Nanobody Design Against a Pyridoxamine 5'-Phosphate Oxidase Family Protein

The target is a pyridoxamine 5'-phosphate oxidase family protein, or possibly one domain of it. Its site comprises a helix and the largely hydrophobic loop that follows.

Target sequence: MADAQNIFETVLLKSDTCTLATASLKGKPEAATIQYAADEMFRLYFESFPSYRKYKNISVNPQASVVVTREGNTVQMDGVIVELSGKDAEAAKQQLVAKFGIGIGYLLQPDVLFFRFTPTWIRVLVSGTYPPKYVIIKE

Starting nanobody: QVQLQESGGGLVQPGGSLRLSCAASGSLSSFDILGWYRQAPGKQRELVAAINNDGRTYYADSVKGRFTISRDNAKNTVYLQMNSLKPEDTAVYYCTAYIESVKKDYWGQGTQVTVSS

Modelled complex:
């Protein structure tokens, strides 16, 4: 448990990108690589645009999954995405530019939108054993 | 080789004004985004203002209406005009630039701004 929690935190905080999976209400999946910033409660912030398929999915179906792999360890999460506005969008913007610099995600484009993923289920695959171990951190 | 050099920092009274300059060693038109960050001791760095090639700007909420970013391509210089300065504006200010074709950020060494009576 303590090792799995530390691995979870390290993978999430030390990684720059994740795979984000979204789906239409009819269940048609879409997956994309996104750049993200994590906060102290391990919620993930990212940007997108109204023309992207992931935005179209998120706008009608907030359910999503995230996968991050680093050095053989894998974090899998299910959770909920919300679109941010006002002060919350400004805070997400500052976290992303602090992590990635001013070039992140076309930040100055007029139609850029900001989102927060909040995990509701978390599983860690811990490498280094045969077979590898799965540890549920949150359910 | 891209180099950015800040100038214009110093000590100023609350309510005062200061103009920061950042000279670039290459053409400003080669940069897709130019900007200013600041960092106070013990705090996370903050993007204060940015300007892109088509003139779109960003300002942090904490500085809107008080700070203005501008660029002079003929002088290869980006400016930050800071008016109505407050003690909470005290920080090291960093000029930064981004080039999309190589996906790299470039940074100056920073200039200290201190707002105190």
């Amino acid at each position: 448990m303590a090792d799995a929690q530390n691995i979870f935190e390290t993978v999430l905080l030390k990684s720059d990108t994740c795979t984000l999976a979204t789906a239409s209400l009819k269940g048609k999946p879409e997956a994309a690589t996104i750049q993200y910033a994590a906060d102290e409660m391990f919620r993930l912030y990212f940007e997108s645009f109204p023309s992207y398929r992931k935005y179209k999915n998120i706008s009608v179906n907030p359910q999503a999954s995230v996968v991050v792999t680093r050095e053989g360890n894998t974090v899998q999460m299910d959770g909920v995405i919300v679109e941010l506005s006002g002060k919350d969008a400004e805070a997400a913007k500052q976290q992303l530019v602090a992590k990635f610099g001013i070039g992140i995600g076309y930040l100055l484009q007029p139609d850029v939108l900001f989102f927060r993923f909040t995990p509701t289920w978390i599983r860690v695959l811990v490498s280094g054993t045969y077979p590898p171990k799965y540890v549920i951190i949150k359910e | 080789q891209v180099q950015l050099q800040e100038s214009g920092g110093g000590l100023v009274q609350p309510g005062g004004s200061l103009r920061l300059s950042c000279a670039a060693s290459g053409s400003l038109s080669s940069f897709d985004i130019l900007g200013w960050y600041r960092q106070a001791p013990g705090k996370q760095r903050e993007l204060v203002a940015a300007i892109n090639n088509d003139g779109r700007t960003y300002y942090a909420d904490s500085v809107k209406g008080r700070f203005t970013i501008s660029r002079d391509n003929a002088k290869n210089t980006v400016y930050l005009q800071m008016n109505s300065l407050k003690p909470e504006d005290t920080a090291v200010y960093y000029c930064t630039a981004y080039i999309e074709s190589v996906k790299k950020d470039y940074w100056g060494q920073g200039t200290q701004v201190t707002v105190s009576s």

The site spans target Glu90 to Pro110; numbering is sequential along each chain. Each design mutates the incumbent, the best nanobody so far. All structures and binding effects are computed estimates that no experiment has tested.

Problem. Binder Ile51, which grazes target Leu108, goes to Leu, and binder Tyr98, resting on target Ile102 and Gly103, to Asp. What follows?

Solution. Predicted binding is greatly reduced. Asp98 keeps target Gly103 but loses Ile102, and a short, charged side chain probably suits this nonpolar patch poorly.

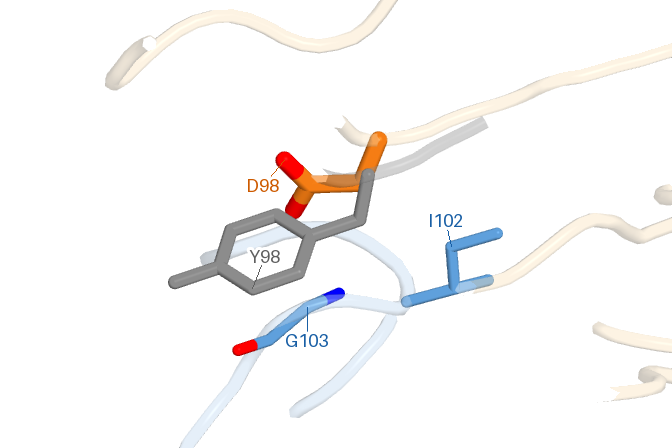
Tyr98 to Asp, old side chain gray and new orange, with target Ile102 and Gly103 in blue. In every panel, a dashed line is a polar contact in that particular model; the text goes by what most predictions agree on, which may be fewer bonds.

Problem. Binder Ala50 has no stable contact, Arg56 lies against target Pro110, and binder Asp105 skims target Phe100 through Gly103. How do Ala50 to Thr, Arg56 to Glu and Asp105 to Glu fare?

Solution. Predicted affinity is much lower. No reliable complex emerges, so contacts cannot explain why.

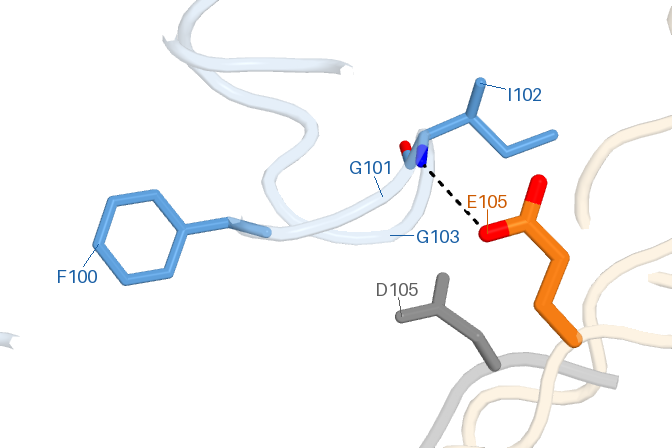
Asp105 to Glu, with target Phe100 through Gly103.

Problem. Binder Tyr58 hydrogen-bonds to target Glu90 and Gln94 and leans on Lys93. What if Tyr58 to Lys joins Arg56 to Lys and Asp105 to Tyr, both beside the target loop?

Solution. Predicted binding is sharply reduced, and the nanobody's placement is uncertain. Losing the tyrosine's hold on the helix may contribute.

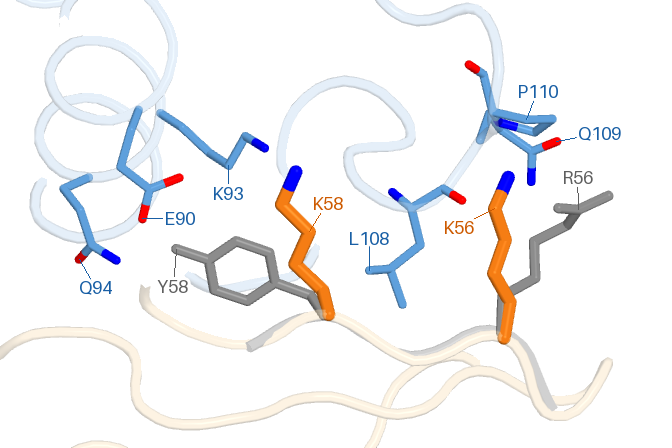
Tyr58 to Lys and Arg56 to Lys, overlaid on the incumbent's pose, with target Glu90, Gln94 and Pro110.

Problem. What about binder Tyr58 to Gly at the helix, with Tyr98 to Phe and Asp105 to Glu near target Ile102?

Solution. Predicted affinity is lower. Phe98 retains its loop packing and Glu105 bonds to the backbone of target Ile102, but the hydrogen bonds to target Glu90 and Gln94 vanish. Several framework contacts with the helix also go, and these losses probably outweigh the gains.

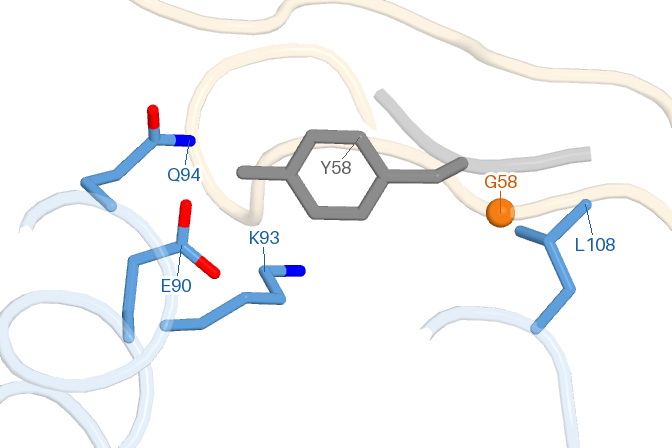
Tyr58 to Gly, with target Glu90, Lys93 and Gln94.

Problem. At the same helix and loop contacts, how does the binder respond to Tyr58 to Gln, Tyr98 to His and Asp105 to Val?

Solution. Predicted binding is strongly reduced. The model gives no dependable arrangement, perhaps because both tyrosines yield to smaller polar residues.

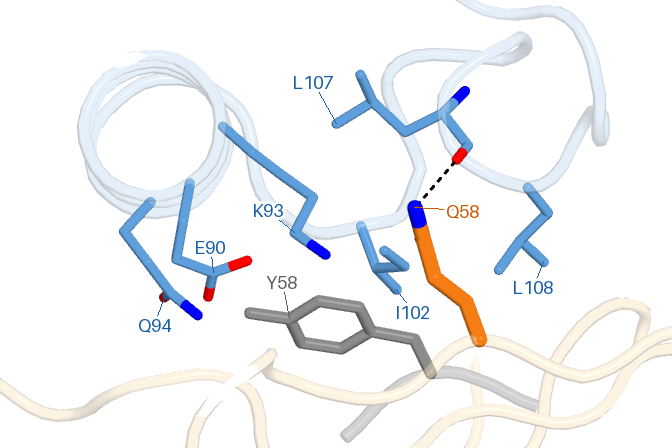
Tyr58 to Gln, with target Glu90, Lys93 and Gln94.

Problem. Binder Gly35 brushes target Ile102, binder Asn52 meets target Leu108, and binder Ala97 lacks a steady partner. What comes of Gly35 to Phe, Asn52 to Asp and Ala97 to Ile?

Solution. The design has far lower predicted affinity and no trustworthy binding geometry. Crowding by Phe35, or charge beside target Leu108, could be responsible.

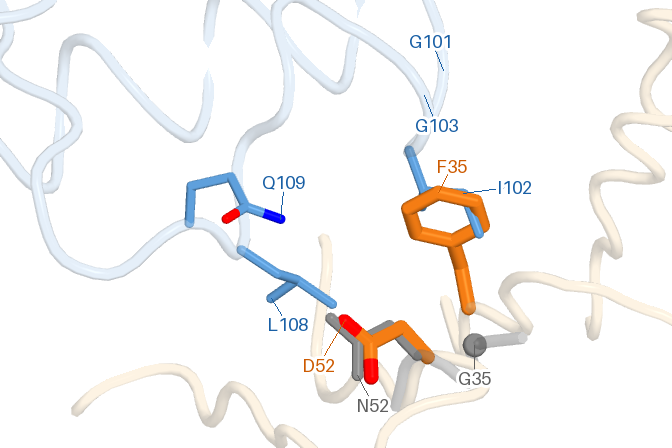
Gly35 to Phe and Asn52 to Asp, overlaid on the incumbent's pose, with target Ile102 and Leu108.

Problem. Binder Leu34 scarcely reaches target Ile102, while binder Tyr98 covers that residue and target Gly103. What do Leu34 to Ile and Tyr98 to Trp do?

Solution. Predicted binding is improved, and this design becomes the incumbent. Trp98 rests on target Gly103, binder Ile34 stays marginal, and binder Ile33 gains target Leu108. A broad ring may suit the exposed backbone at glycine, though neither mutation is tested alone.

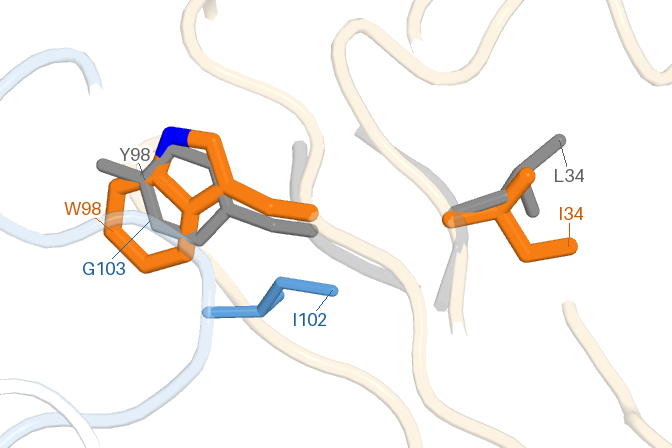
Tyr98 to Trp and Leu34 to Ile, with target Ile102 and Gly103.

Problem. Binder Arg56 now bonds to the backbone of target Leu108 and touches Pro110. Binder Ile33 contacts target Ile102 and Leu108, while binder Ile34 grazes the former. How do Ile33 to Thr, Ile34 to Asp and Arg56 to Leu compare?

Solution. Predicted affinity is much lower. Thr33 keeps only target Ile102, and binder Leu56 meets target Leu108 without the hydrogen bond. Binder Asp34 may also bury a charge in the nanobody's core.

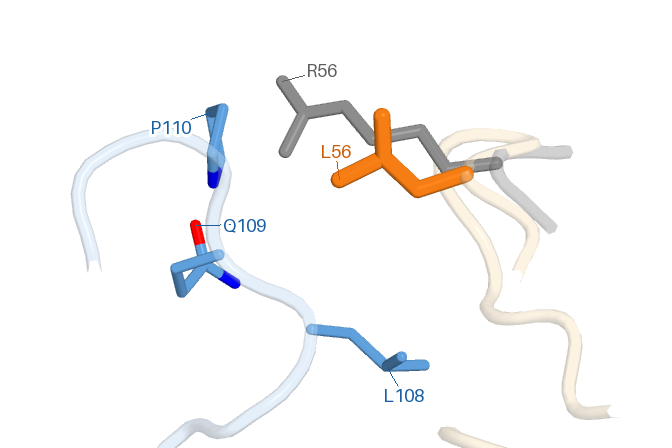
Arg56 to Leu, with target Leu108, Gln109 and Pro110.

Problem. The binder takes Ile34 to Leu near target Ile102, Asn52 to Ile against target Leu108, and Lys103 to Arg at a position without steady contact. What happens?

Solution. Predicted affinity is higher, making this the incumbent, with Trp98 retained and Leu34 restored. Ile52 sits against target Leu108, binder Arg103 and Glu100 hydrogen-bond to target Tyr106, and binder Trp98 reaches target Ile104. Both the hydrophobic match and the added bonds plausibly help.

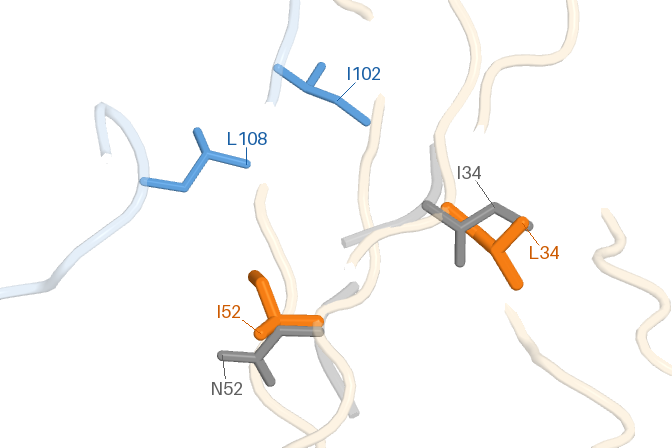
Asn52 to Ile and Ile34 to Leu, with target Ile102 and Leu108.

Problem. Binder Arg56 now bonds to target Leu108 and Gln109, binder Tyr58 bridges the helix and target Leu108, and binder Leu34 skims target Ile102. What results from Leu34 to Ser, Arg56 to Tyr and Tyr58 to Leu?

Solution. Predicted binding is greatly reduced, with no convincing complex. Leucine cannot supply tyrosine's hydrogen bonds, which may be part of the cause.

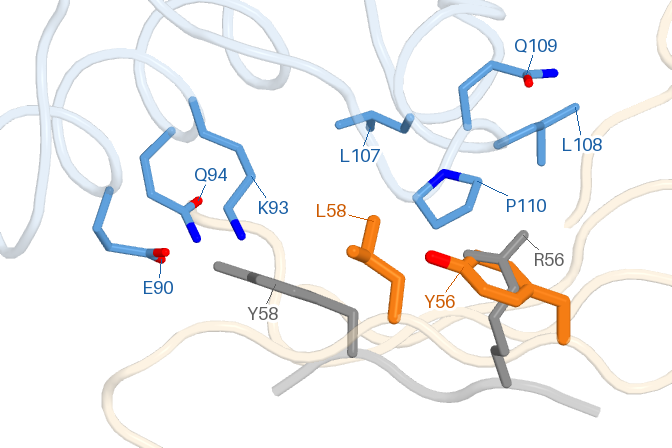
Tyr58 to Leu and Arg56 to Tyr, with target Glu90, Gln94 and Gln109.

Problem. Binder Ser29 makes no lasting contact, Arg56 holds the loop's far end, and Trp98 covers target Gly103 and Ile104. What about Ser29 to Phe, Arg56 to Ser and Trp98 to Tyr?

Solution. Predicted affinity is far lower. Neither Phe29 nor Ser56 engages, and Tyr98 trades target Ile104 for Ile102. Binder Glu100 also releases target Tyr106, suggesting a looser grip along the loop.

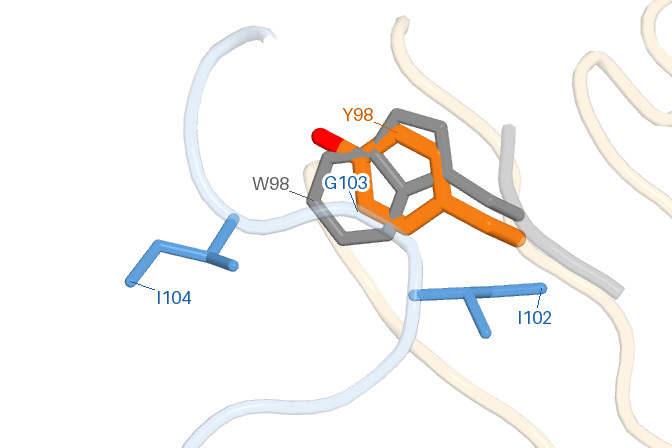
Trp98 to Tyr, with target Ile102, Gly103 and Ile104.

Problem. Binder Tyr58 holds the helix, Trp98 the loop, and Glu100 target Tyr106. How do Tyr58 to Asp, Trp98 to His and Glu100 to Pro fare?

Solution. Predicted binding is sharply reduced. Asp58 forms a salt bridge with target Lys93, but binder His98 keeps only target Gly103, and both bonds to target Tyr106 disappear. One ion pair apparently cannot repay those losses.

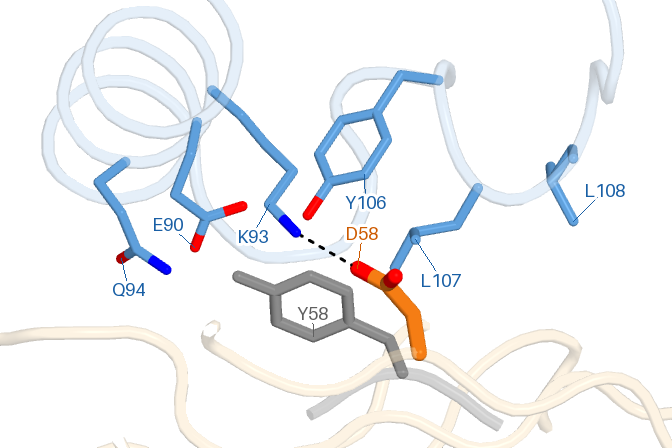
Tyr58 to Asp, with target Glu90, Lys93 and Gln94.

Problem. Binder Gly35 brushes target Ile102, binder Thr96 presses against it, and binder Trp98 covers the next two loop residues. What if all three become Ser?

Solution. Much lower predicted affinity results, without a reliable placement. Small polar side chains probably cover this hydrophobic stretch poorly.

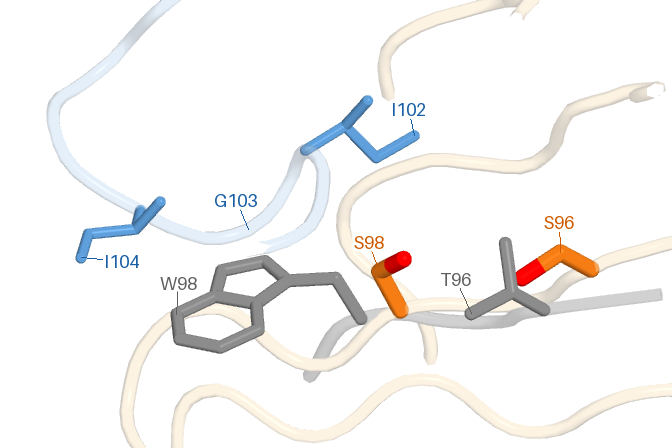
Trp98 to Ser and Thr96 to Ser, with target Ile102, Gly103 and Ile104.

Problem. Binder Arg56 hydrogen-bonds to the loop and Tyr58 to the helix. What follows from Arg56 to Asn and Tyr58 to Asn?

Solution. Predicted binding is reduced. Asn58 bonds to target Lys93 in place of Glu90 and Gln94, while binder Asn56 merely grazes target Pro110. Asparagine seems too short to reach the former partners.

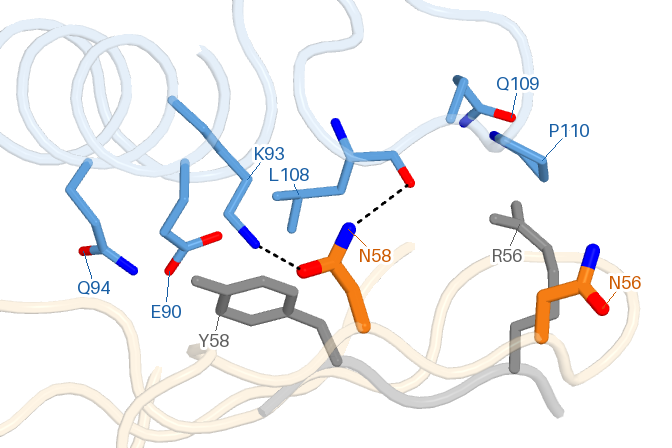
Tyr58 to Asn and Arg56 to Asn, with target Lys93, Leu108 and Pro110.

Problem. Binder Gly35, Ile52 and Arg103 respectively skim target Ile102, contact Leu108 and bond to Tyr106. What do Gly35 to Ser, Ile52 to Tyr and Arg103 to Lys do?

Solution. Predicted affinity is far lower. The complex is too uncertain to interpret, although added bulk at binder positions 35 and 52 might crowd the loop.

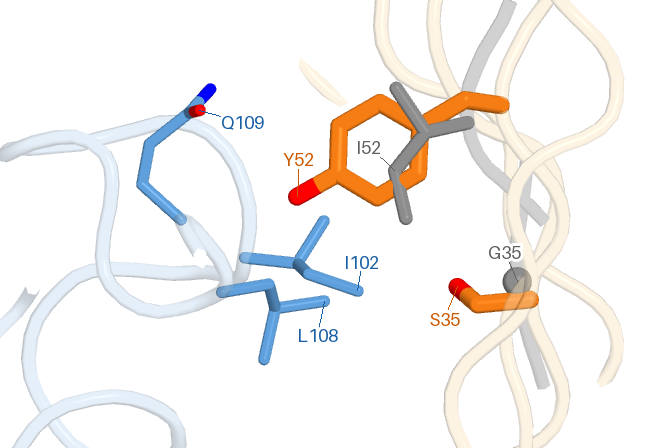
Ile52 to Tyr and Gly35 to Ser, with target Ile102, Leu108 and Gln109.

Problem. Binder Ile52 meets target Leu108, and binder Arg56 engages target Leu108 through Pro110. How do Ile52 to Leu and Arg56 to Asn compare?

Solution. Predicted binding is reduced. Leu52 only brushes the loop, Asn56 has no stable partner, and contacts with target Ile104 and Tyr106 thin out. Shape and reach appear to matter alongside hydrophobicity.

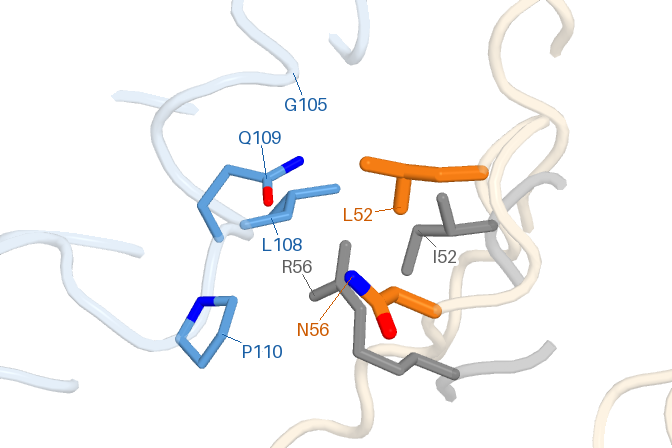
Arg56 to Asn and Ile52 to Leu, with target Leu108, Gln109 and Pro110.

The best design overall carries Asn52 to Ile, Tyr98 to Trp and Lys103 to Arg. Its interface is confidently modeled, and its predicted affinity is far higher than the starting nanobody's.

Final sequence: QVQLQESGGGLVQPGGSLRLSCAASGSLSSFDILGWYRQAPGKQRELVAAIINDGRTYYADSVKGRFTISRDNAKNTVYLQMNSLKPEDTAVYYCTAWIESVRKDYWGQGTQVTVSS

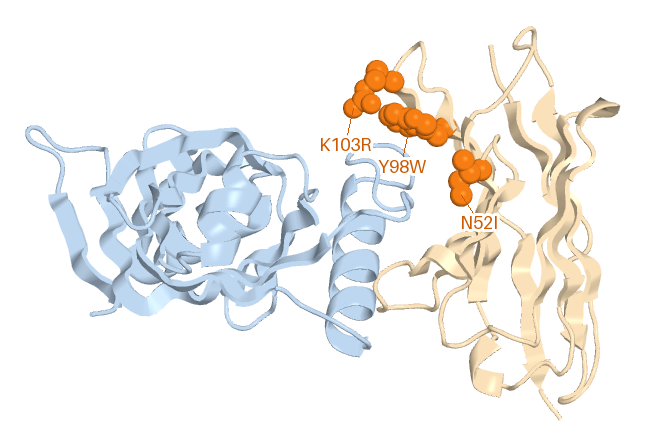
The final complex, target pale blue and binder pale orange, with side chains that differ from the start as orange spheres.

The predictions favor a binder that holds helix and loop together. At the helix, binder Tyr58 supplies a ring and hydrogen bonds to target Glu90 and Gln94. The binder's framework residues Tyr37, Gln44, Arg45 and Leu47 add support, though no design varies them.

Along the loop, the models favor binder Ile33, Thr96 and a small Gly35 around target Ile102, and the broad binder Trp98 over target Gly103 and Ile104. They also favor branched, nonpolar binder Ile52 against target Leu108, and long hydrogen-bonding side chains: binder Arg56 for target Leu108 and Gln109, and binder Glu100 and Arg103 for target Tyr106.

The predictions disfavor replacing binder Arg56 or Tyr58, enlarging Gly35, and placing small polar residues at binder positions 34 or 98. Because every design combines mutations, these single-position preferences remain inferences.